The site on this DUF6457 domain-containing protein from Corynebacterium poses a problem of mixed chemistry: two acidic loops, rich in carboxylates and exposed backbone, lie beside helices that carry nonpolar side chains. A binder has to make up for the water it displaces from the polar groups while also fitting the nonpolar ones.

Target sequence: MSDKKNTDAEITSAHAWLEAVSAEFDADPQFIRSLTRELLDLTKHVAHGPSRPAAPLTAFLVGVAAGKKLSGEESTEEAATATREKIDAVEALLTRYQGGAHRTNEEQNS

Starting binder, a 124-residue nanobody: QVQLQESGGGLVQAGGSLRLSCAASEHSISTYTMGWFRQAPGKEREFVAAISPTGRNTYYADSVKGRFTISRDNAKRTQYLQMSSLKPEDTAVYYCAAARVLFGRIKPSNAQYWGQGTQVTVSS

In silico complex, binder last:
């Protein structure tokens, strides 16, 4: 109960910050809001799997890859859908990576 | 649910000016791209102008560049279209629209909310 409550407060604080960041870029804040849970889950899986410092960098690469597919005329929902496809691709990569060769419990304590 | 209401339309002589306003029912409109479209009888609804949520970026159809200026006041939940040097071919019903688009231009196909329209008639 308290752990869930603390997580909700952190997500609420993140939304307020991301609204400010979105305004700085003149972007619809609903874009990042609709992806927040999925991106947080992705970064958690990277951090607890291959590498903790790679987590934010992976999310950055997802954003770049999604951006290459966008013409700028998409609705926010269409842009979010395209970004989810890139998130899904990395989640599939994580499954292959964890099944392959680079897992170490000592570095990536989950 | 966002509701949009246009005002400021009317009859004006060629060369004249009008200012259209579009008021929104919700303060959340400040996160939407807003725009104006127009439709003359027998024609498809066409893009006129758009403005980003913060107002930093504006876009215009070629036919109105230099004559029309779009702006917004988010504190008042209102956008404006200042029309100058009006021509008879500007005669149309003008519609206010709002959409959630990441960075791009609003289109009829991605517009989420529409006003009911205001008539602009430009006489010779």
């Amino acid at each position: 109960m308290s752990d869930k409550k603390n997580t909700d407060a952190e997500i609420t604080s993140a939304h307020a910050w991301l609204e400010a960041v979105s305004a700085e870029f003149d972007a619809d804040p609903q874009f990042i809001r609709s992806l927040t849970r999925e991106l947080l889950d992705l970064t958690k899986h990277v951090a607890h799997g291959p590498s903790r410092p790679a987590a934010p960098l992976t999310a950055f690469l997802v954003g770049v890859a999604a951006g290459k597919k966008l013409s700028g005329e998409e609705s926010t929902e269409e842009a979010a859908t395209a970004t989810r496809e890139k998130i899904d691709a990395v989640e599939a990569l994580l499954t292959r990576y964890q099944g392959g060769a680079h897992r170490t419990n000592e570095e990536q304590n989950s | 649910q966002v509701q949009l209401q246009e005002s400021g339309g009317g009859l004006v002589q060629a060369g004249g000016s009008l200012r259209l306003s579009c008021a929104a029912s919700e303060h959340s409109i400040s996160t939407y791209t807003m725009g104006w479209f127009r439709q003359a009888p027998g024609k498809e609804r066409e893009f006129v102008a758009a403005i980003s949520p913060t107002g930093r970026n504006t876009y215009y159809a070629d036919s109105v560049k230099g004559r029309f200026t779009i702006s917004r006041d988010n504190a008042k939940r209102t956008q404006y279209l200042q029309m100058s040097s009006l021509k008879p071919e500007d005669t149309a019903v003008y519609y206010c629209a709002a959409a959630r688009v990441l960075f791009g231009r609003i289109k009829p196909s991605n517009a989420q909310y529409w006003g009911q329209g205001t008539q602009v008639t430009v006489s010779s």

Numbering is sequential along each chain and follows no antibody scheme. All structures and binding outcomes here are computed predictions, with no measured affinities behind them.

In the starting model, binder CDR2 gathers around target D26, while CDR3 spans the target loops at D26–D28 and G72–S75 and reaches helical F31, T76 and A79. Each variant is made from the running best and compared with it.

## Variant 1: S52R

In a word, the prediction for S52R is "better". Binder S52, in CDR2, offers target D26 a hydrogen bond. Arginine forms a salt bridge with D26, packs against it and hydrogen-bonds to its backbone, so the gain plausibly comes from engaging both charge and main chain. S52R is carried forward.

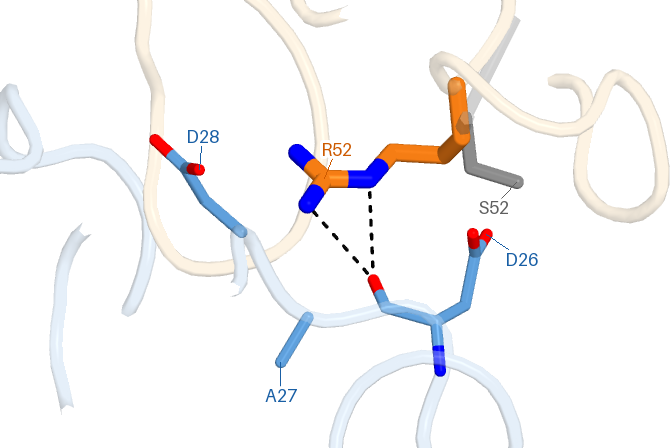
S52R near target D26, A27 and D28, with the old side chain in gray, the new one in orange and target residues in blue. Here and below, any dashes link polar atoms that lie close in one sampled model; the text follows the consensus of the predictions, so the two can differ.

## Variant 2: F103V/N110W

The binder with F103V/N110W is predicted to fall far short of the running best. In CDR3, F103 rests on target A27, while N110 hydrogen-bonds to the E73 backbone and packs against E74. The variant cannot be placed reliably. Either the smaller valine or the bulky tryptophan could be responsible, and neither is kept.

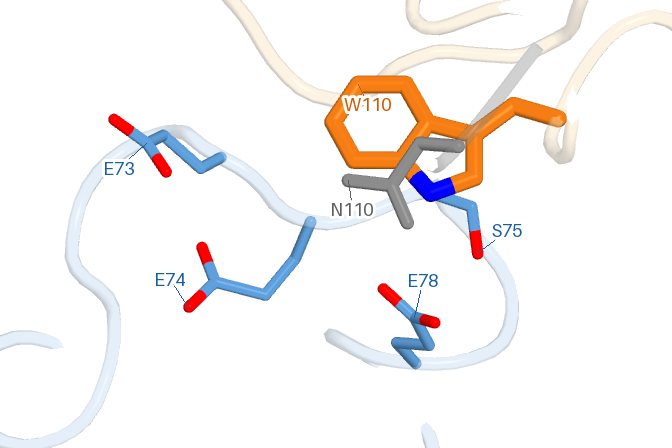
N110W beside target E73, E74, S75 and E78.

## Variant 3: R52K

R52K changes the binder, and predicted binding weakens. Lysine keeps the positive charge that R52 presents to target D26, yet no dependable binding geometry emerges. Charge alone therefore seems insufficient: arginine's guanidinium has more hydrogen-bond donors to share between carboxylate and backbone. R52 stays.

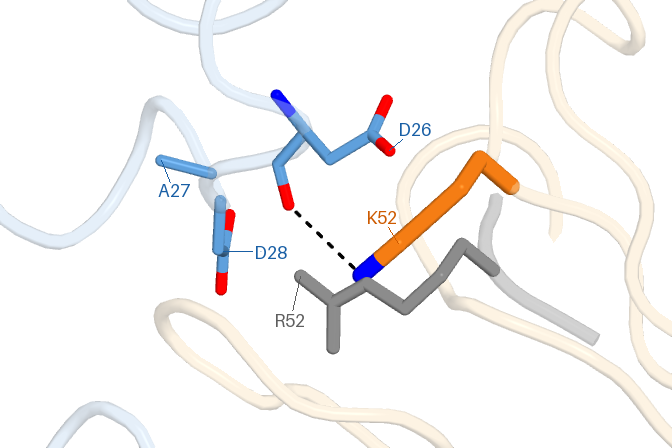
R52K with target D26, A27 and D28.

## Variant 4: R100F/L102Y

The computed verdict on R100F/L102Y is "much worse". Binder R100 forms a salt bridge with target D28, packs on Q30 and pairs its backbone with that of T76. Binder L102 lies against F31 and A79, with a main-chain hydrogen bond to D28. With aromatic rings at both CDR3 positions the pose is uncertain, and their effects cannot be separated.

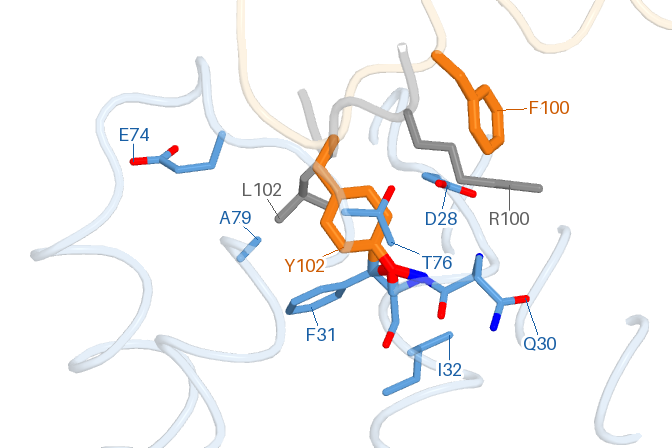
R100F and L102Y among target D28, Q30, F31, T76 and A79.

## Variant 5: L102P

With L102P, the binder is expected to underperform the running best by a wide margin. Proline lacks an amide hydrogen and restricts the main chain where L102 bonds to the target D28 backbone. It also has less reach toward F31 and A79. Either could explain the lack of a convincing complex.

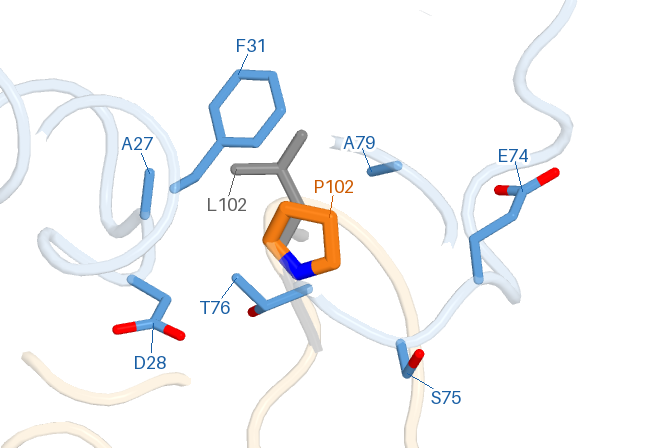
L102P near target D28, F31, T76 and A79.

## Variant 6: R100V/N110D

The mutations R100V/N110D bring a large predicted impairment, and the model settles on no trustworthy pose. Valine cannot reproduce the salt bridge from binder R100 to target D28, and aspartate puts a negative charge where N110 meets target E73 and E74. Both are plausible liabilities on an acidic surface, though neither is isolated here.

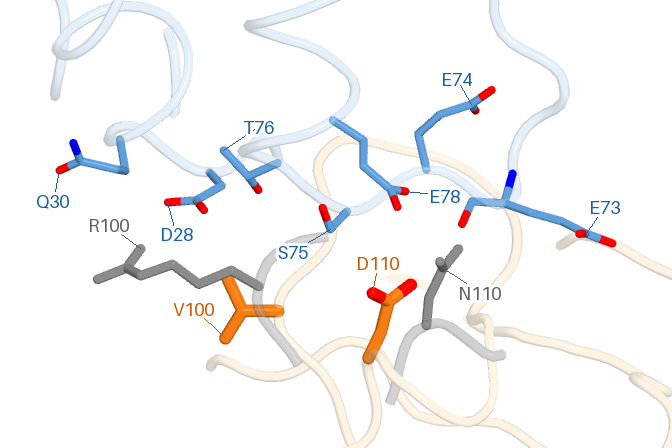
R100V and N110D with target D28, Q30, E73, E74 and T76.

## Variant 7: L102R

For L102R, the prediction comes down to "far worse". Although the site is acidic overall, the binder's leucine touches nonpolar target F31 and A79. The arginine variant has no reliable placement, possibly because a long, charged side chain suits that patch poorly. L102 is retained.

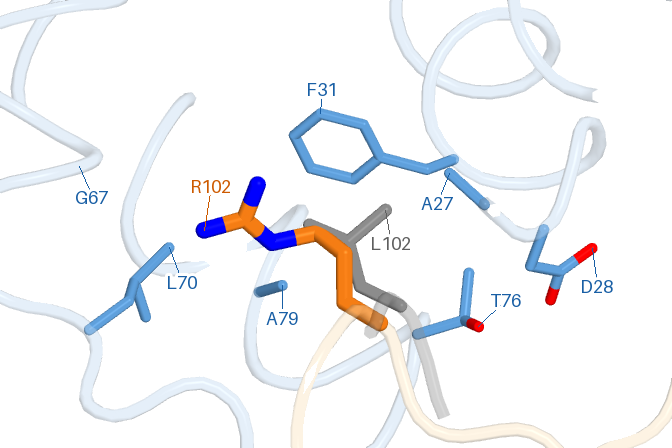
L102R among target A27, F31, L70 and A79.

## Variant 8: F103I

The binder with F103I underperforms the running best in the prediction. Isoleucine still packs on target A27, and binder T54 even gains a backbone hydrogen bond to target D26. These contacts do not explain the decline, although a flat ring may cover this loop better than a branched chain. F103 remains.

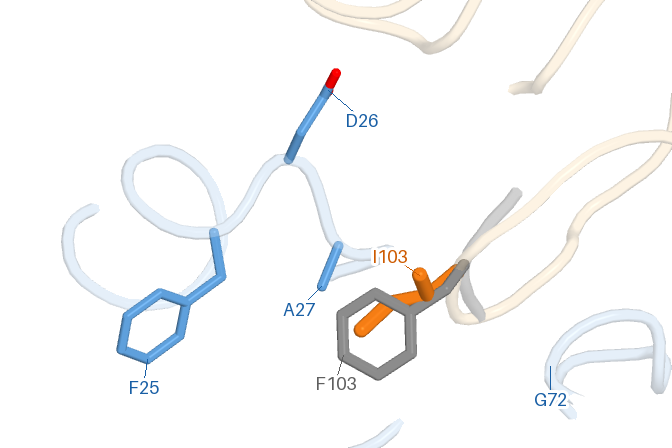
F103I beside target F25, D26, A27 and G72.

## Variant 9: R100M

After R100M, computed binding is severely impaired. Methionine preserves much of arginine's length and flexibility but cannot form the salt bridge to target D28, and the complex becomes uncertain. This single mutation suggests that the charged tip of binder R100 is what matters.

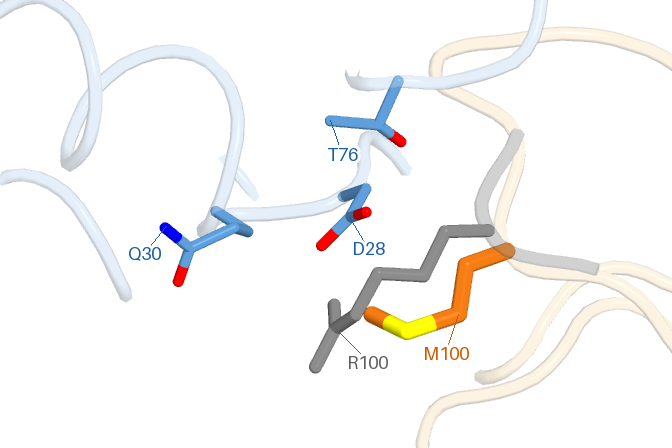
R100M with target D28, Q30 and T76.

## Variant 10: R100Y

R100Y is best summed up as much worse in predicted binding. Tyrosine can donate a hydrogen bond but offers target D28 no countercharge, and no credible pose is found. Every replacement of binder R100 so far removes the charge and fares similarly, which supports a central role for the salt bridge.

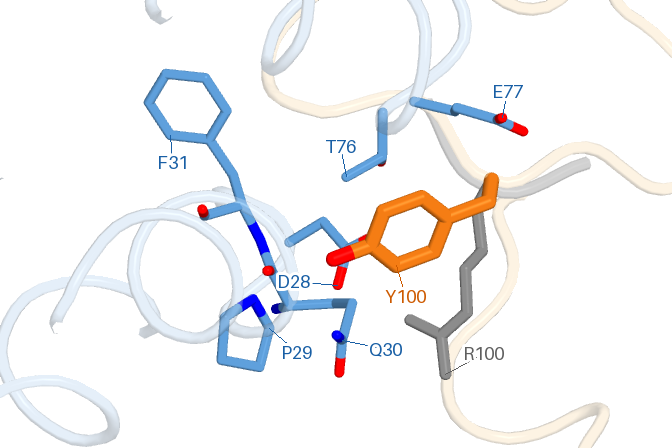
R100Y, laid onto the earlier design's pose, near target D28, Q30 and T76.

## Variant 11: K107F

The binder with K107F is predicted to outbind the running best by a large margin. In CDR3, K107 forms a salt bridge with target E73 in the starting model, but in the running best it only packs against that residue. Phenylalanine packs there too, so the contacts alone do not account for the gain. A less flexible, uncharged side chain may cover the glutamate's methylene groups at a lower cost in desolvation. K107F is carried forward.

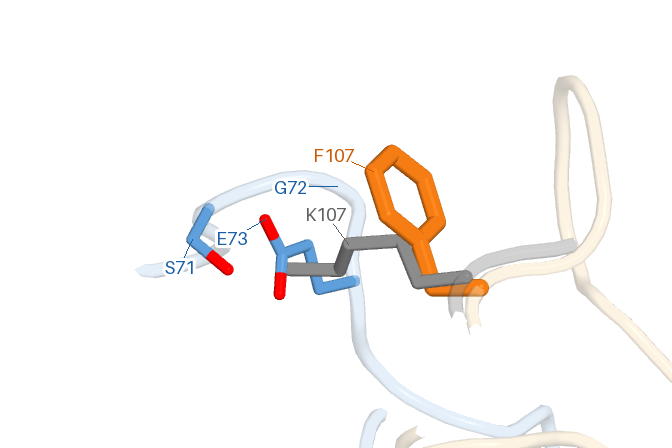
K107F beside target S71, G72 and E73.

## Variant 12: F107Y

Changing the binder by F107Y has essentially no net effect on predicted binding. Tyrosine lies against target E73 as phenylalanine does, and its hydroxyl adds no evident interaction. F107 is kept.

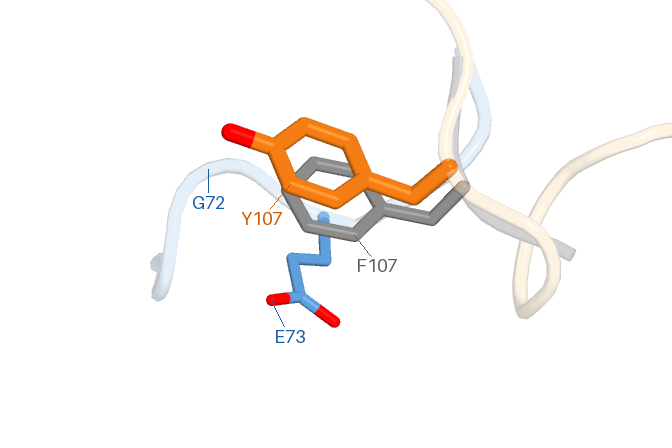
F107Y with target G72 and E73.

## Variant 13: N110Q

The modelled outcome of N110Q is, in short, far worse. Binder N110 hydrogen-bonds to the target E73 backbone and packs on E73 and S75. Glutamine bonds to the backbone of G72, E73 and E74 and packs on E73 and E74, but leaves S75. The added bonds would not suggest a loss; perhaps the longer side chain fits this loop only with strain. N110 stays.

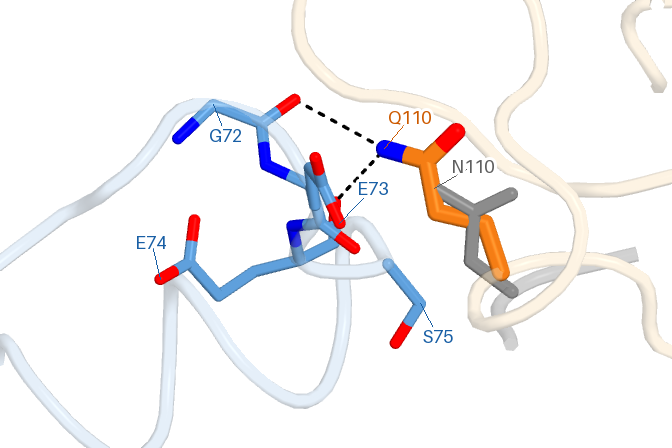
N110Q along target G72, E73, E74 and S75.

## Variant 14: F107I

The binder with F107I roughly matches the running best in computed binding. Isoleucine keeps the packing on target E73, so an aromatic ring appears unnecessary. Elsewhere, binder T31 gains contact with target P29, and T54 with A23 and the hydrogen-bonding groups of D26, while the R52–D26 salt bridge and N110–S75 packing are lost. These shifts may offset one another, and F107 remains.

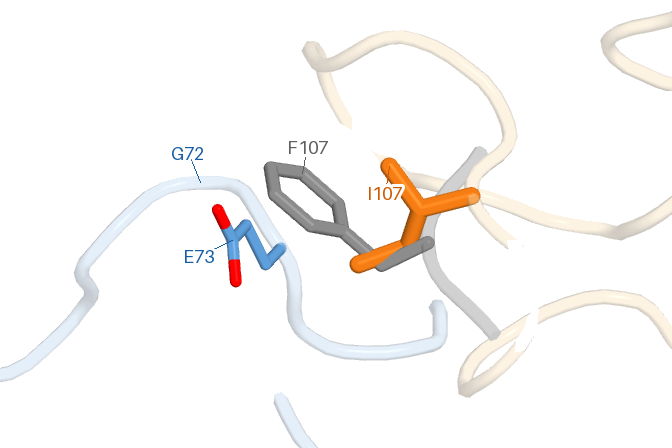
F107I next to target G72 and E73.

## Variant 15: T54R/L102Y

T54R/L102Y leads to a large loss of predicted binding. In CDR2, T54 only grazes target D26, and arginine packs on A23 without forming a salt bridge. Y102 keeps leucine's contact with target F31 and its backbone hydrogen bonds to D28 and T76, and adds packing on A27 and A79. The contacts do not explain the loss, and neither mutation can be singled out or is kept.

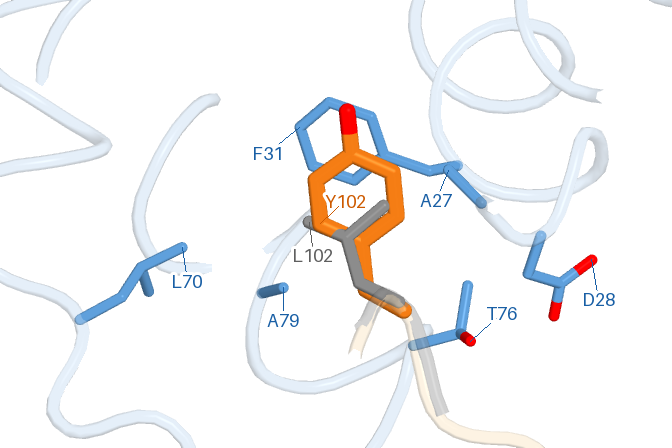
L102Y among target A27, D28, F31, T76 and A79.

## Variant 16: N57G/A99G

One word covers the prediction for N57G/A99G: "better". Binder N57, in CDR2, hydrogen-bonds to and packs on target D26, which glycine scarcely reaches. Position 99, in CDR3, has no persistent target contact before or after. The glycines might let the loops settle more comfortably, but the contacts do not show why, or which mutation helps. Both are carried forward.

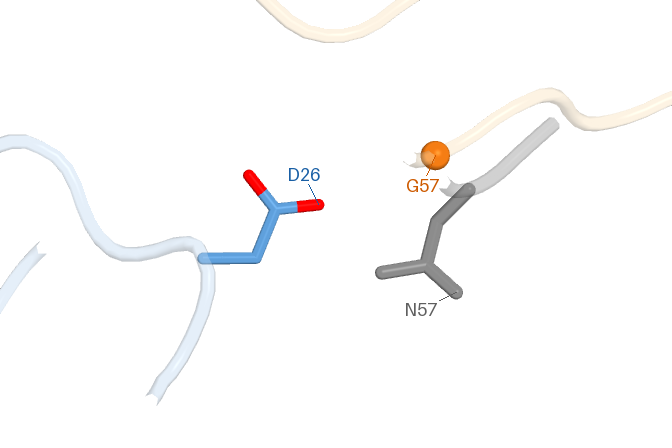
N57G near target D26.

## Variant 17: G57R

With G57R, the binder is expected to perform about as well as the running best. Arginine, like glycine, makes only glancing contact with target D26 and forms no salt bridge. A nearby carboxylate evidently does not ensure a benefit from added positive charge, and G57 is retained.

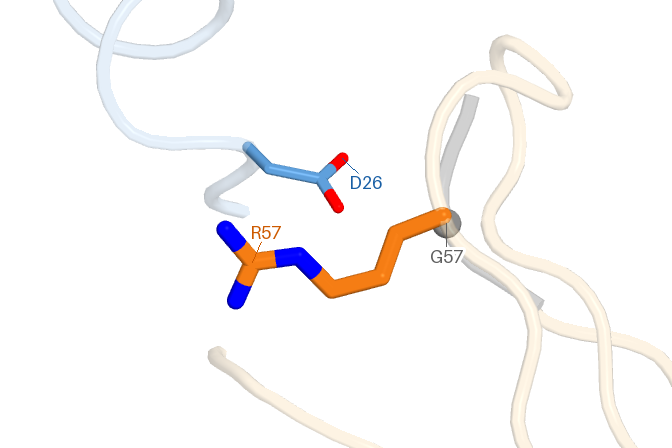
G57R near target D26.

## The resulting design

The overall best is variant 16, which carries S52R/N57G/A99G/K107F. It has a confidently modelled interface and is predicted to bind far better than the starting nanobody.

Final sequence: QVQLQESGGGLVQAGGSLRLSCAASEHSISTYTMGWFRQAPGKEREFVAAIRPTGRGTYYADSVKGRFTISRDNAKRTQYLQMSSLKPEDTAVYYCAAGRVLFGRIFPSNAQYWGQGTQVTVSS

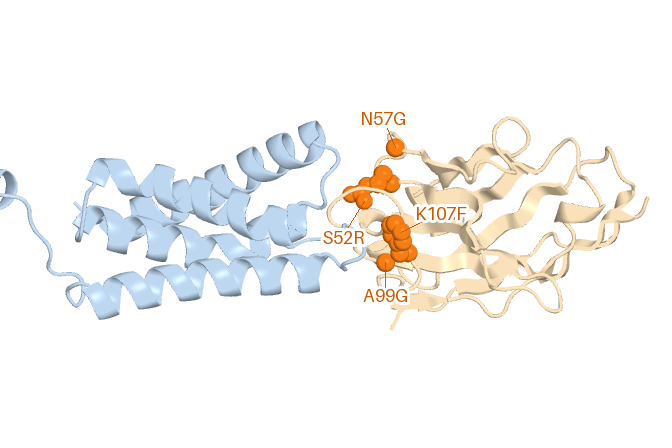
The whole final complex, with the target in pale blue, the binder in pale orange and side chains that differ from the start as orange spheres.

## What the target wants from a binder

The predictions favor two precisely placed arginines: binder R52 against target D26, and R100 against D28. Lysine is a poorer substitute at 52, and every uncharged replacement tried at 100 comes with a large loss. Around these anchors, binder R56 bonds to the target A23 backbone, and the main chain of binder residues 100–102 bonds to target T76 and D28.

Nonpolar packing is favored from binder L102 on target F31, F103 on A27, and position 107 on E73, where phenylalanine, tyrosine and isoleucine serve about equally. Binder position 110 favors the short amide of asparagine, which joins S109 in bonding to the backbone of the target's E73 loop. Glycines at 57 and 99 are favored as a pair, although 57 also tolerates arginine.

The predictions argue against proline or arginine at 102, isoleucine at 103 and glutamine at 110. They also caution against choosing side chains by charge or added contacts alone: on this acidic surface, positive charge appears to help where it makes a well-placed salt bridge, and several other positions are better served by uncharged residues.